Substitutions in a nanobody designed against Cx9C motif-containing protein 4

The target was the mitochondrial Cx9C motif-containing protein 4 of Schizosaccharomyces.

Target sequence: MVDCQKEACNLQSCIQRNQYNQGNCEKFVNDLLLCCKRWYDKNSLTGNEAPHTCPELKPLLRQLSSRNLT

Starting nanobody, numbered sequentially along the chain: QVQLVESGGGLVQAGGSLRLSCAASGFTISNSIGYWYRQAPGKEREWVAAITPDGRYIRYADSVKGRFTISRDNAKNTVYLQMNSLKPEDTAVYYCNVEKIISPYEGEDYWGQGTQVTVSA

Predicted structure:
Amino acid sequence: MVDCQKEACNLQSCIQRNQYNQGNCEKFVNDLLLCCKRWYDKNSLTGNEAPHTCPELKPLLRQLSSRNLT
Amino acid sequence: QVQLVESGGGLVQAGGSLRLSCAASGFTISNSIGYWYRQAPGKEREWVAAITPDGRYIRYADSVKGRFTISRDNAKNTVYLQMNSLKPEDTAVYYCNVEKIISPYEGEDYWGQGTQVTVSA
Repeated sequence: MVDCQKEACNLQSCIQRNQYNQGNCEKFVNDLLLCCKRWYDKNSLTGNEAPHTCPELKPLLRQLSSRNLT
Repeated sequence: QVQLVESGGGLVQAGGSLRLSCAASGFTISNSIGYWYRQAPGKEREWVAAITPDGRYIRYADSVKGRFTISRDNAKNTVYLQMNSLKPEDTAVYYCNVEKIISPYEGEDYWGQGTQVTVSA
């Protein structure tokens, strides 16, 4: 089951390493968002909660669209 | 002034089809995410479908998957919902929601007033 925990951990590690270089983690943000997109592609939205590591559908779609990841 | 106007609702027999339209005025929807929601009497409003600004990513609630199709025509500033194989449980007020993207972290929502869809047995 895809839960995007690896992607979330990778992003968190990047943030910790790069707190003085704020833009260096965009790849990991994109990786997490794409993992979350795959989770929604596989799972029903009929009341199941998204993984703790993923945004709700509306914020997810906004971020994906803003970043041209659709 | 910004407006969303839904149209195309009505009374239809089970197994029938309807096409809903949501026409926007006062802003351009090309940088907006389109949504349809519905609310049956005595129930909470539920999400039905979503379409990204470029139309490349589309999602449906499981209850309508395979029967409903969301689409958009950015040149006409309109979002659509084609509803086929309608069932009595699809009876609801259908709402158009358009989210204008301000940033990855901020959107501005606009709602229509709704259009009634009634599906008789």

All structures and binding effects described here were computed, and none was measured.

1. The first mutant carried D54N in CDR2, where the aspartate had hydrogen-bonded to target T70. The predicted effect was positive, and this mutant became the template, the design on which further substitutions were made. N54 only grazed T70, while binder E99 gained packing against target K58 and binder Y105 against target Q63. Removing a negative charge near the target's C-terminus may have helped, but the local contacts did not explain the gain.

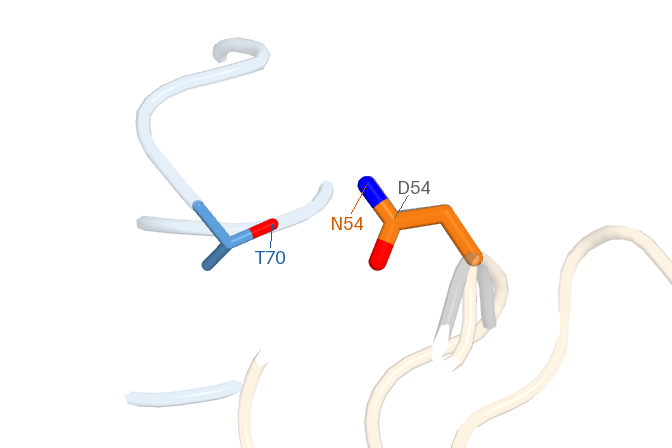
D54N beside target T70, with the old side chain in gray, the new one in orange and the target in blue. In every panel, a dashed line is a polar contact in that particular model; the text follows the consensus of the predictions, so the two can differ.

2. Y57I+R59Y changed two CDR2 residues. Y57 had packed against target K37, D41, L61 and T70 and hydrogen-bonded to D41; R59 had formed a salt bridge with D41 and a hydrogen bond to the backbone of target Y40. The pair was predicted to strengthen binding and was carried forward. I57 kept only K37 and T70, but Y59 packed against target Y40, D41, L45, L57 and L61 and made its own hydrogen bond to D41. Binder N54 also hydrogen-bonded to target T70. A tyrosine at 59 plausibly suited this largely hydrophobic patch, though the two substitutions were not separated here.

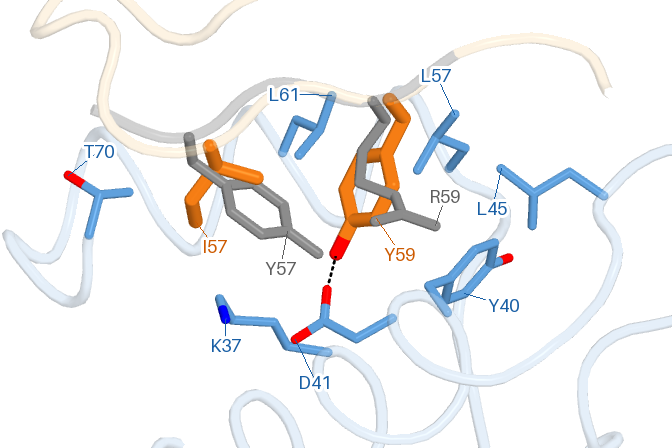
R59Y and Y57I with target K37, Y40, D41, L45, L57, L61 and T70.

3. Y59L replaced the tyrosine that had just settled against five target residues. The mutant ranked far worse and was dropped. Leucine still touched target Y40, D41 and L61 but lost L45, L57 and the hydrogen bond to D41. Binder E99 lost a salt bridge to target K58, and some new packing by binder Y35, Y37 and I57 did not compensate. Hydrophobicity alone appeared insufficient without the ring's reach and its hydroxyl.

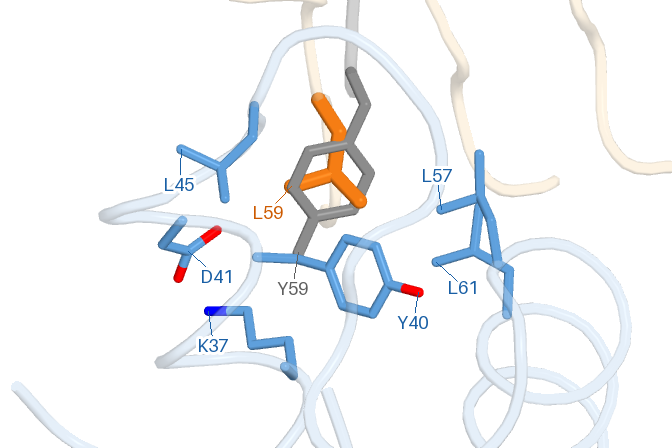
Y59L with target K37, Y40, D41, L45, L57 and L61.

4. Y59N put a small polar side chain in place of the same ring and its hydrogen bond to target D41. This was predicted to impair binding severely, so Y59 stayed. The asparagine made only glancing contact with target Y40, S44 and L57. In the binder framework, W47 lost its packing on target L45 and D62 its hydrogen bond to target S44. Asparagine was probably too short and polar to cover the patch.

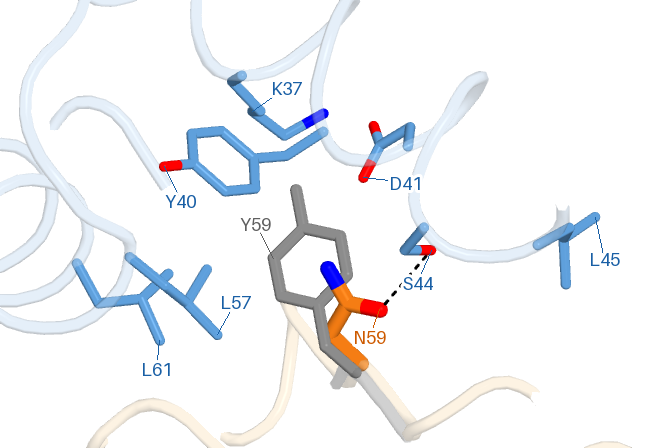
Y59N with target K37, Y40, D41, S44, L45, L57 and L61.

5. N54D+I57Y+Y59R+E106S restored the three starting CDR2 residues and altered CDR3. In the template, N54 hydrogen-bonded to target T70, I57 packed against target K37 and T70, Y59 covered the patch around target Y40, and E106 brushed target R62. The predicted effect was strongly negative, and the template was kept. D54 held the hydrogen bond, Y57 recovered its original contacts and S106 stayed peripheral, but R59 offered only a salt bridge to target D41. Lost packing at 59 was a likely contributor, although four simultaneous substitutions left the cause uncertain.

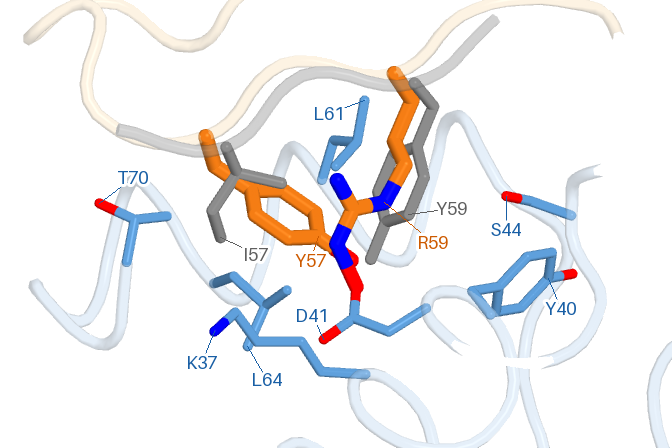
Y59R and I57Y with target K37, Y40, D41, S44, L61, L64 and T70.

6. I33V+Y59R shortened a CDR1 residue that had packed against target L61 and R62, and again exchanged the broadly packed Y59 for arginine. The mutant ranked worse and was set aside. V33 touched only L61, and R59 only formed its salt bridge to target D41. Binder T52 and I57 gained contact with L61, but the framework lost its packing on target L45 and its hydrogen bond to target S44. An ion pair seemed a poor substitute for the ring, though I33V may also have contributed.

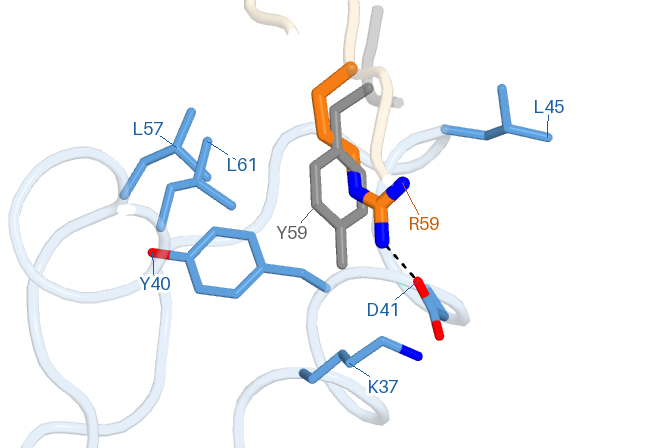
Y59R with target K37, Y40, D41, L45, L57 and L61.

7. T28S altered a CDR1 residue that had no persistent contact with the target. The predicted effect was neutral, and the substitution was not adopted. Serine made no lasting contact either, so the missing methyl group presumably had little bearing on the interface.

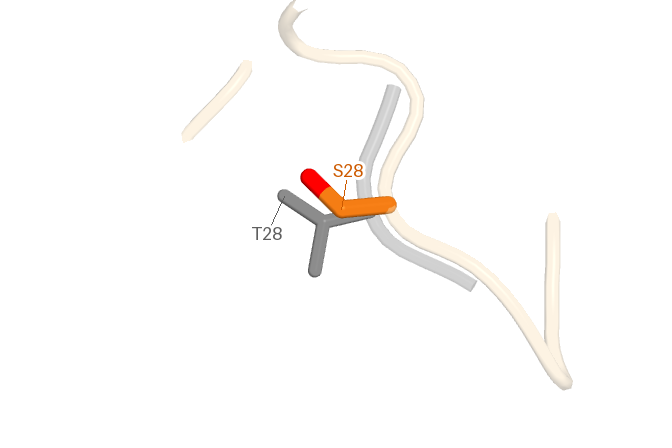
T28S, with no target residue close enough to be drawn.

8. Y59G+S103L removed the side chain lying against target Y40, D41 and three leucines, and enlarged a CDR3 serine that had skimmed target R62 and S66. The combination was predicted to weaken binding greatly and was discarded. No reliable binding arrangement emerged, so new contacts could not be assigned. Emptying position 59 fitted the earlier losses there, but the effect of S103L alone was unknown.

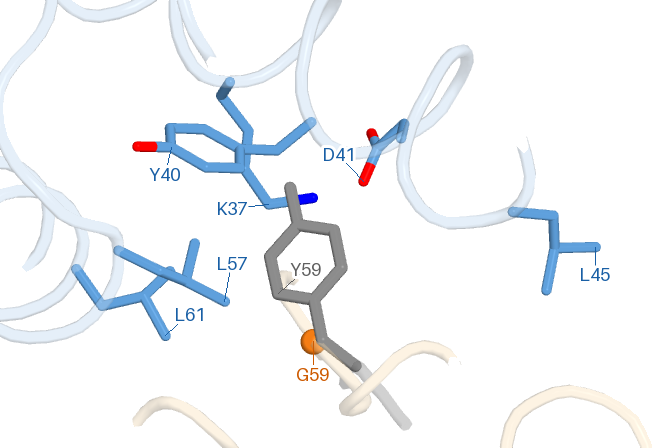
Y59G with target K37, Y40, D41, L45, L57 and L61.

9. I33V+R56G+P104H+E106I spanned all three CDRs. I33 had packed against target L61 and R62, and R56 had hydrogen-bonded to the backbone of target T70. P104 had packed against target S66 and R67 with a backbone hydrogen bond to R62, which E106 only grazed. Together the substitutions were predicted to improve binding, and the mutant became the template. H104 kept the proline's contacts and added a hydrogen bond to S66. V33 retained L61, while G56 and I106 made only marginal contact. Binder Y35 and T52 gained packing on target L61 and binder Y37 on target K58, whereas binder E99 lost its contacts with K58. The added hydrogen bond and packing may have outweighed the losses, but no single substitution could be credited.

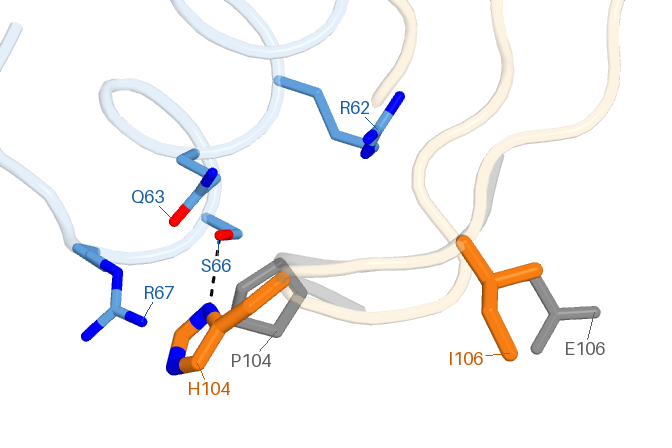
P104H and E106I with target R62, Q63, S66 and R67.

10. Y59H+D109E exchanged one ring for another and lengthened a CDR3 acid that formed a salt bridge with target K58. In this template Y59 hydrogen-bonded to the backbone of target K37, in addition to its earlier contacts. The predicted effect was negative, and neither substitution was kept. E109 preserved the salt bridge, but H59 packed only against target Y40 and D41, losing the leucines and both hydrogen bonds. Binder Y37 gained a hydrogen bond to K58, and binder I57 touched target L61. The smaller, more polar ring was the likelier cause of the decline.

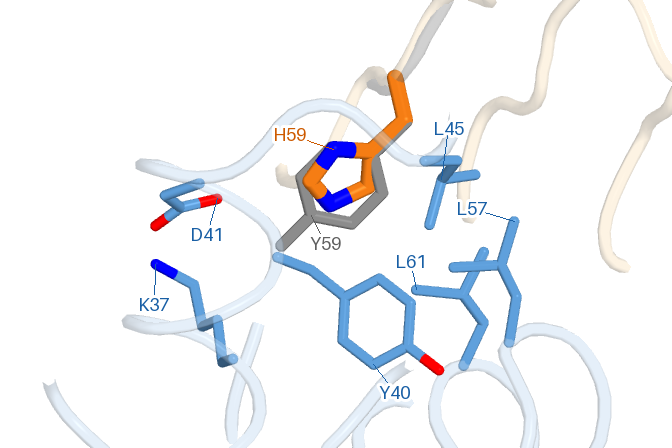
Y59H with target K37, Y40, D41, L45, L57 and L61.

11. P53Y+E99S replaced a CDR2 proline packed against target S65 and a CDR3 glutamate paired with target R62. The mutant ranked much worse and went no further. Its position on the target could not be modelled with confidence. Tyrosine may have crowded the helix at S65 or reshaped the loop, and serine could not form the salt bridge; either might have accounted for the result.

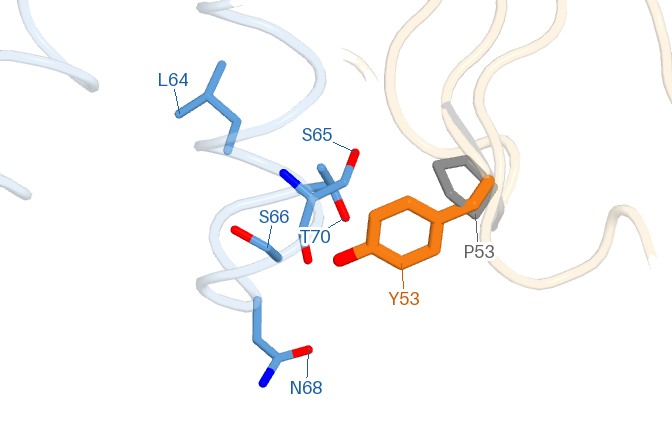
P53Y, laid onto the template's pose, with target L64, S65, S66, N68 and T70.

12. G56I+Y105F added a side chain where glycine had lain at the edge of target T70, and removed the hydroxyl from a CDR3 tyrosine that packed against target Q63 and hydrogen-bonded to target R67. Predicted binding was essentially unchanged, and the template stood. I56 scarcely reached T70, F105 only brushed target R62, Q63 and R67, and binder T52 lost its packing on T70. The contacts of Y105 therefore seemed to contribute little, unless the two substitutions offset each other.

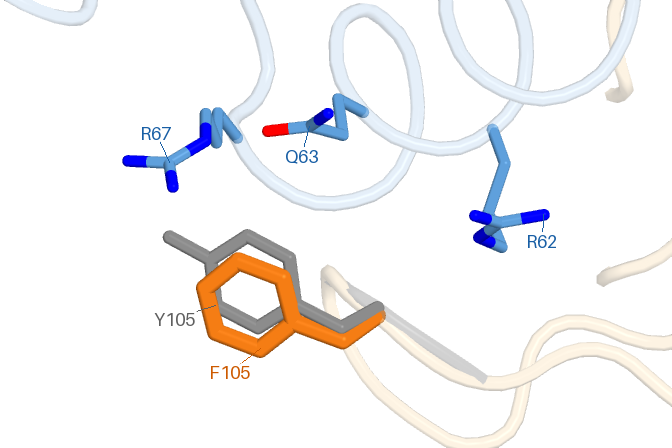
Y105F with target R62, Q63 and R67.

13. Y35W enlarged a CDR1 aromatic residue that packed against target K58 and L61. It ranked level with the template and was not retained. Tryptophan kept both contacts and also reached target L57. Binder E99 gained packing on K58 while binder Y37 lost it. The site apparently had room for a larger ring, with no net benefit.

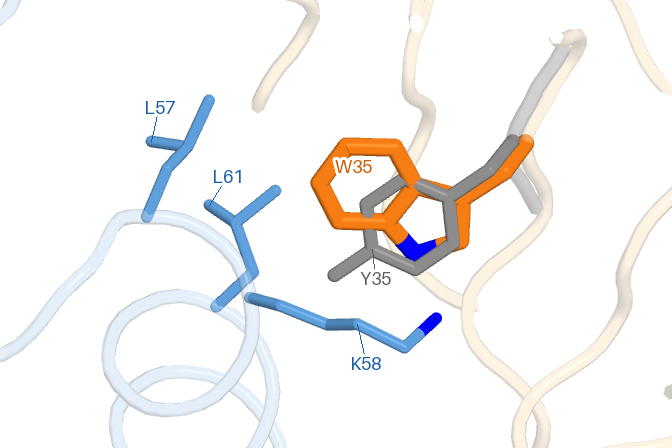
Y35W with target L57, K58 and L61.

14. V33T+Y35V+Y59T+S103Y changed three residues that packed against target L61, along with the serine near target R62 and S66. Y35 had also touched target K58, and Y59 had covered the patch around target Y40. The mutant was predicted to impair binding heavily and was rejected. It yielded no dependable model of the complex. Losing two rings and making position 33 polar probably stripped much of the cover from L61, though the individual effects were unresolved.

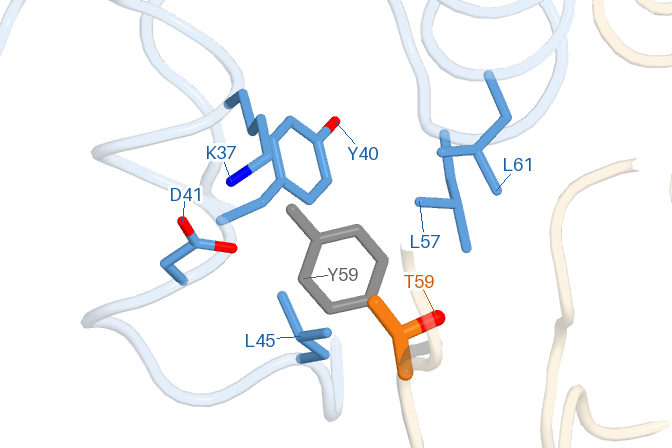
Y59T, laid onto the template's pose, with target K37, Y40, D41, L45, L57 and L61.

15. In V33G+Y35I+Y105L+D109N, the replaced residues had contacted target L61 (V33 and Y35), K58 (Y35 and the D109 salt bridge), and Q63 and R67 (Y105). A large negative effect was predicted, and the template remained. The binding orientation was too uncertain for contacts to be read. Although Y59 was intact, reduced packing around L61 and loss of the charge opposite K58 could together have undermined the interface.

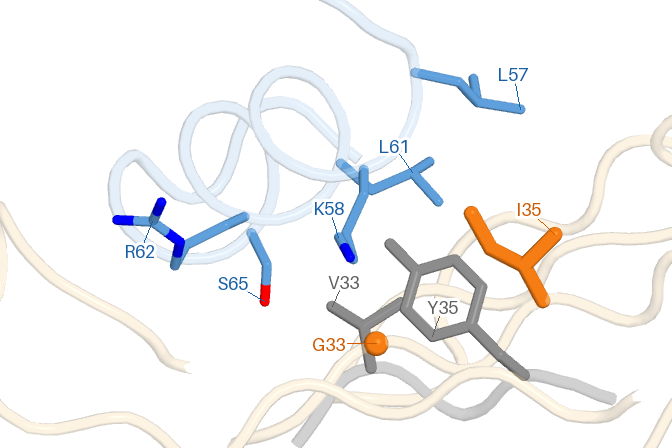
Y35I and V33G with target L57, K58, L61, R62 and S65.

16. I57P introduced proline at a CDR2 position that packed against target K37, L64 and T70. This single substitution was predicted to weaken binding sharply and was not carried forward. No convincing bound arrangement was found. Proline lacks a backbone NH and restricts backbone geometry, so it may have distorted the segment leading to binder Y59 as well as giving up the isoleucine's packing.

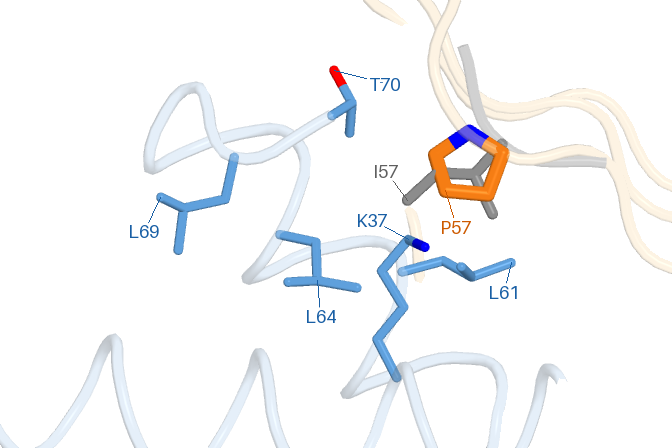
I57P, laid onto the template's pose, with target K37, L61, L64, L69 and T70.

17. Y35F+I57T+Y59H+G107P altered the ring against target K58 and L61, the isoleucine against target K37, L64 and T70, the tyrosine bonded to target K37 and D41, and a CDR3 glycine just touching target R62. It ranked far below the template and was abandoned. The complex could not be modelled reliably. Y59H had already appeared in a mutant with a milder decline, so a more polar residue at 57 or a stiffer CDR3 may have added to the loss.

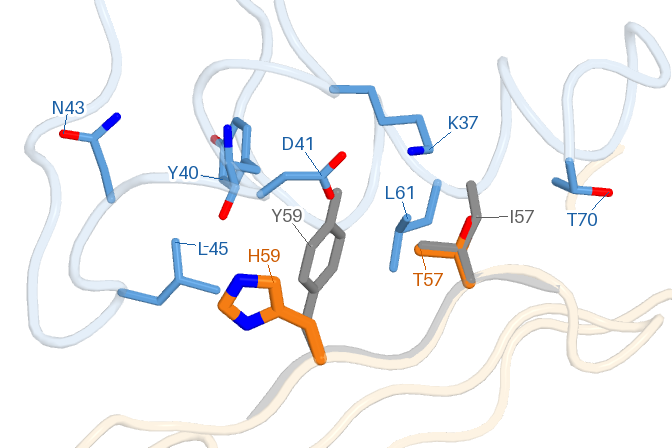
Y59H and I57T, laid onto the template's pose, with target K37, Y40, D41, N43, L45, L61 and T70.

18. Y35F+Y59D replaced two tyrosines, one packed against target K58 and L61, the other spread over the hydrophobic patch and hydrogen-bonded to target D41. The predicted effect was markedly negative, and both tyrosines were kept. F35 preserved its packing, but D59 lost the ring's contacts and placed a negative charge close to D41. Binder D62 also stopped packing against target S44. Repulsion combined with lost packing at 59 was the most plausible explanation.

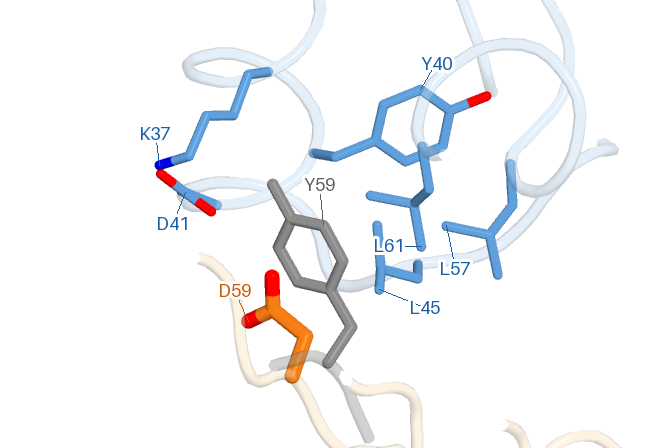
Y59D with target K37, Y40, D41, L45, L57 and L61.

19. Y105D put an acid in place of the tyrosine that packed against target Q63 and hydrogen-bonded to target R67. The mutant ranked about the same as the template and was not adopted. D105 hydrogen-bonded to Q63 instead, and binder I57 lost contact with target L64. Together with the Y105F mutant, this suggested that position 105 tolerated quite different side chains.

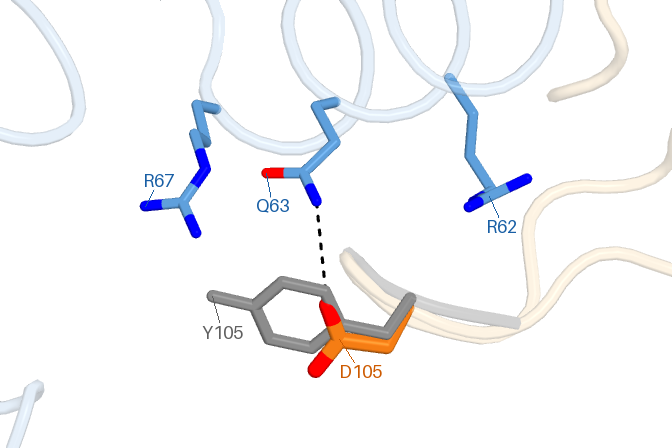
Y105D with target R62, Q63 and R67.

The best design overall was mutant 9, which carried I33V+D54N+R56G+Y57I+R59Y+P104H+E106I relative to the start. It ranked far better than the starting nanobody, and its interface was predicted with confidence.

Final sequence: QVQLVESGGGLVQAGGSLRLSCAASGFTISNSVGYWYRQAPGKEREWVAAITPNGGIIYYADSVKGRFTISRDNAKNTVYLQMNSLKPEDTAVYYCNVEKIISHYIGEDYWGQGTQVTVSA

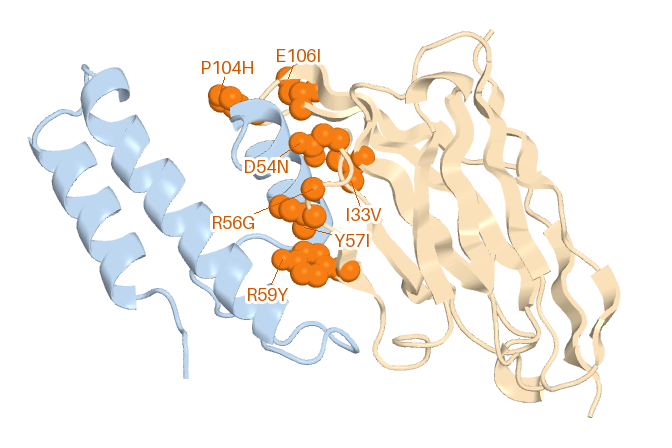
The final complex, with the target in pale blue, the binder in pale orange and side chains that differ from the start as orange spheres.

Above all, the predictions favored tyrosine at binder position 59, where one side chain could pack against target Y40, L45, L57 and L61 and hydrogen-bond to target D41 and the K37 backbone. Every mutant that replaced it ranked worse, although only leucine and asparagine were tested alone. Around it, the favored design had an aromatic residue at 35, with tyrosine and tryptophan ranking alike, and hydrophobic residues at 33 and 57. Binder framework residues Y37, W47 and D62 added contacts with target K58, L45, L57 and S44.

On the polar side, the favored design paired binder E99 with target R62 and binder D109 with target K58, though neither acid was tested alone. Asparagine ranked above aspartate at 54, near target T70, and histidine at 104, adopted as part of a group, hydrogen-bonded to target S66. Positions 28 and 105, and probably 56, were tolerant. The predictions argued against small or charged residues at 59, proline at 57, combinations that thinned the packing around target L61, and a bulky residue at 53 combined with loss of the acid at 99.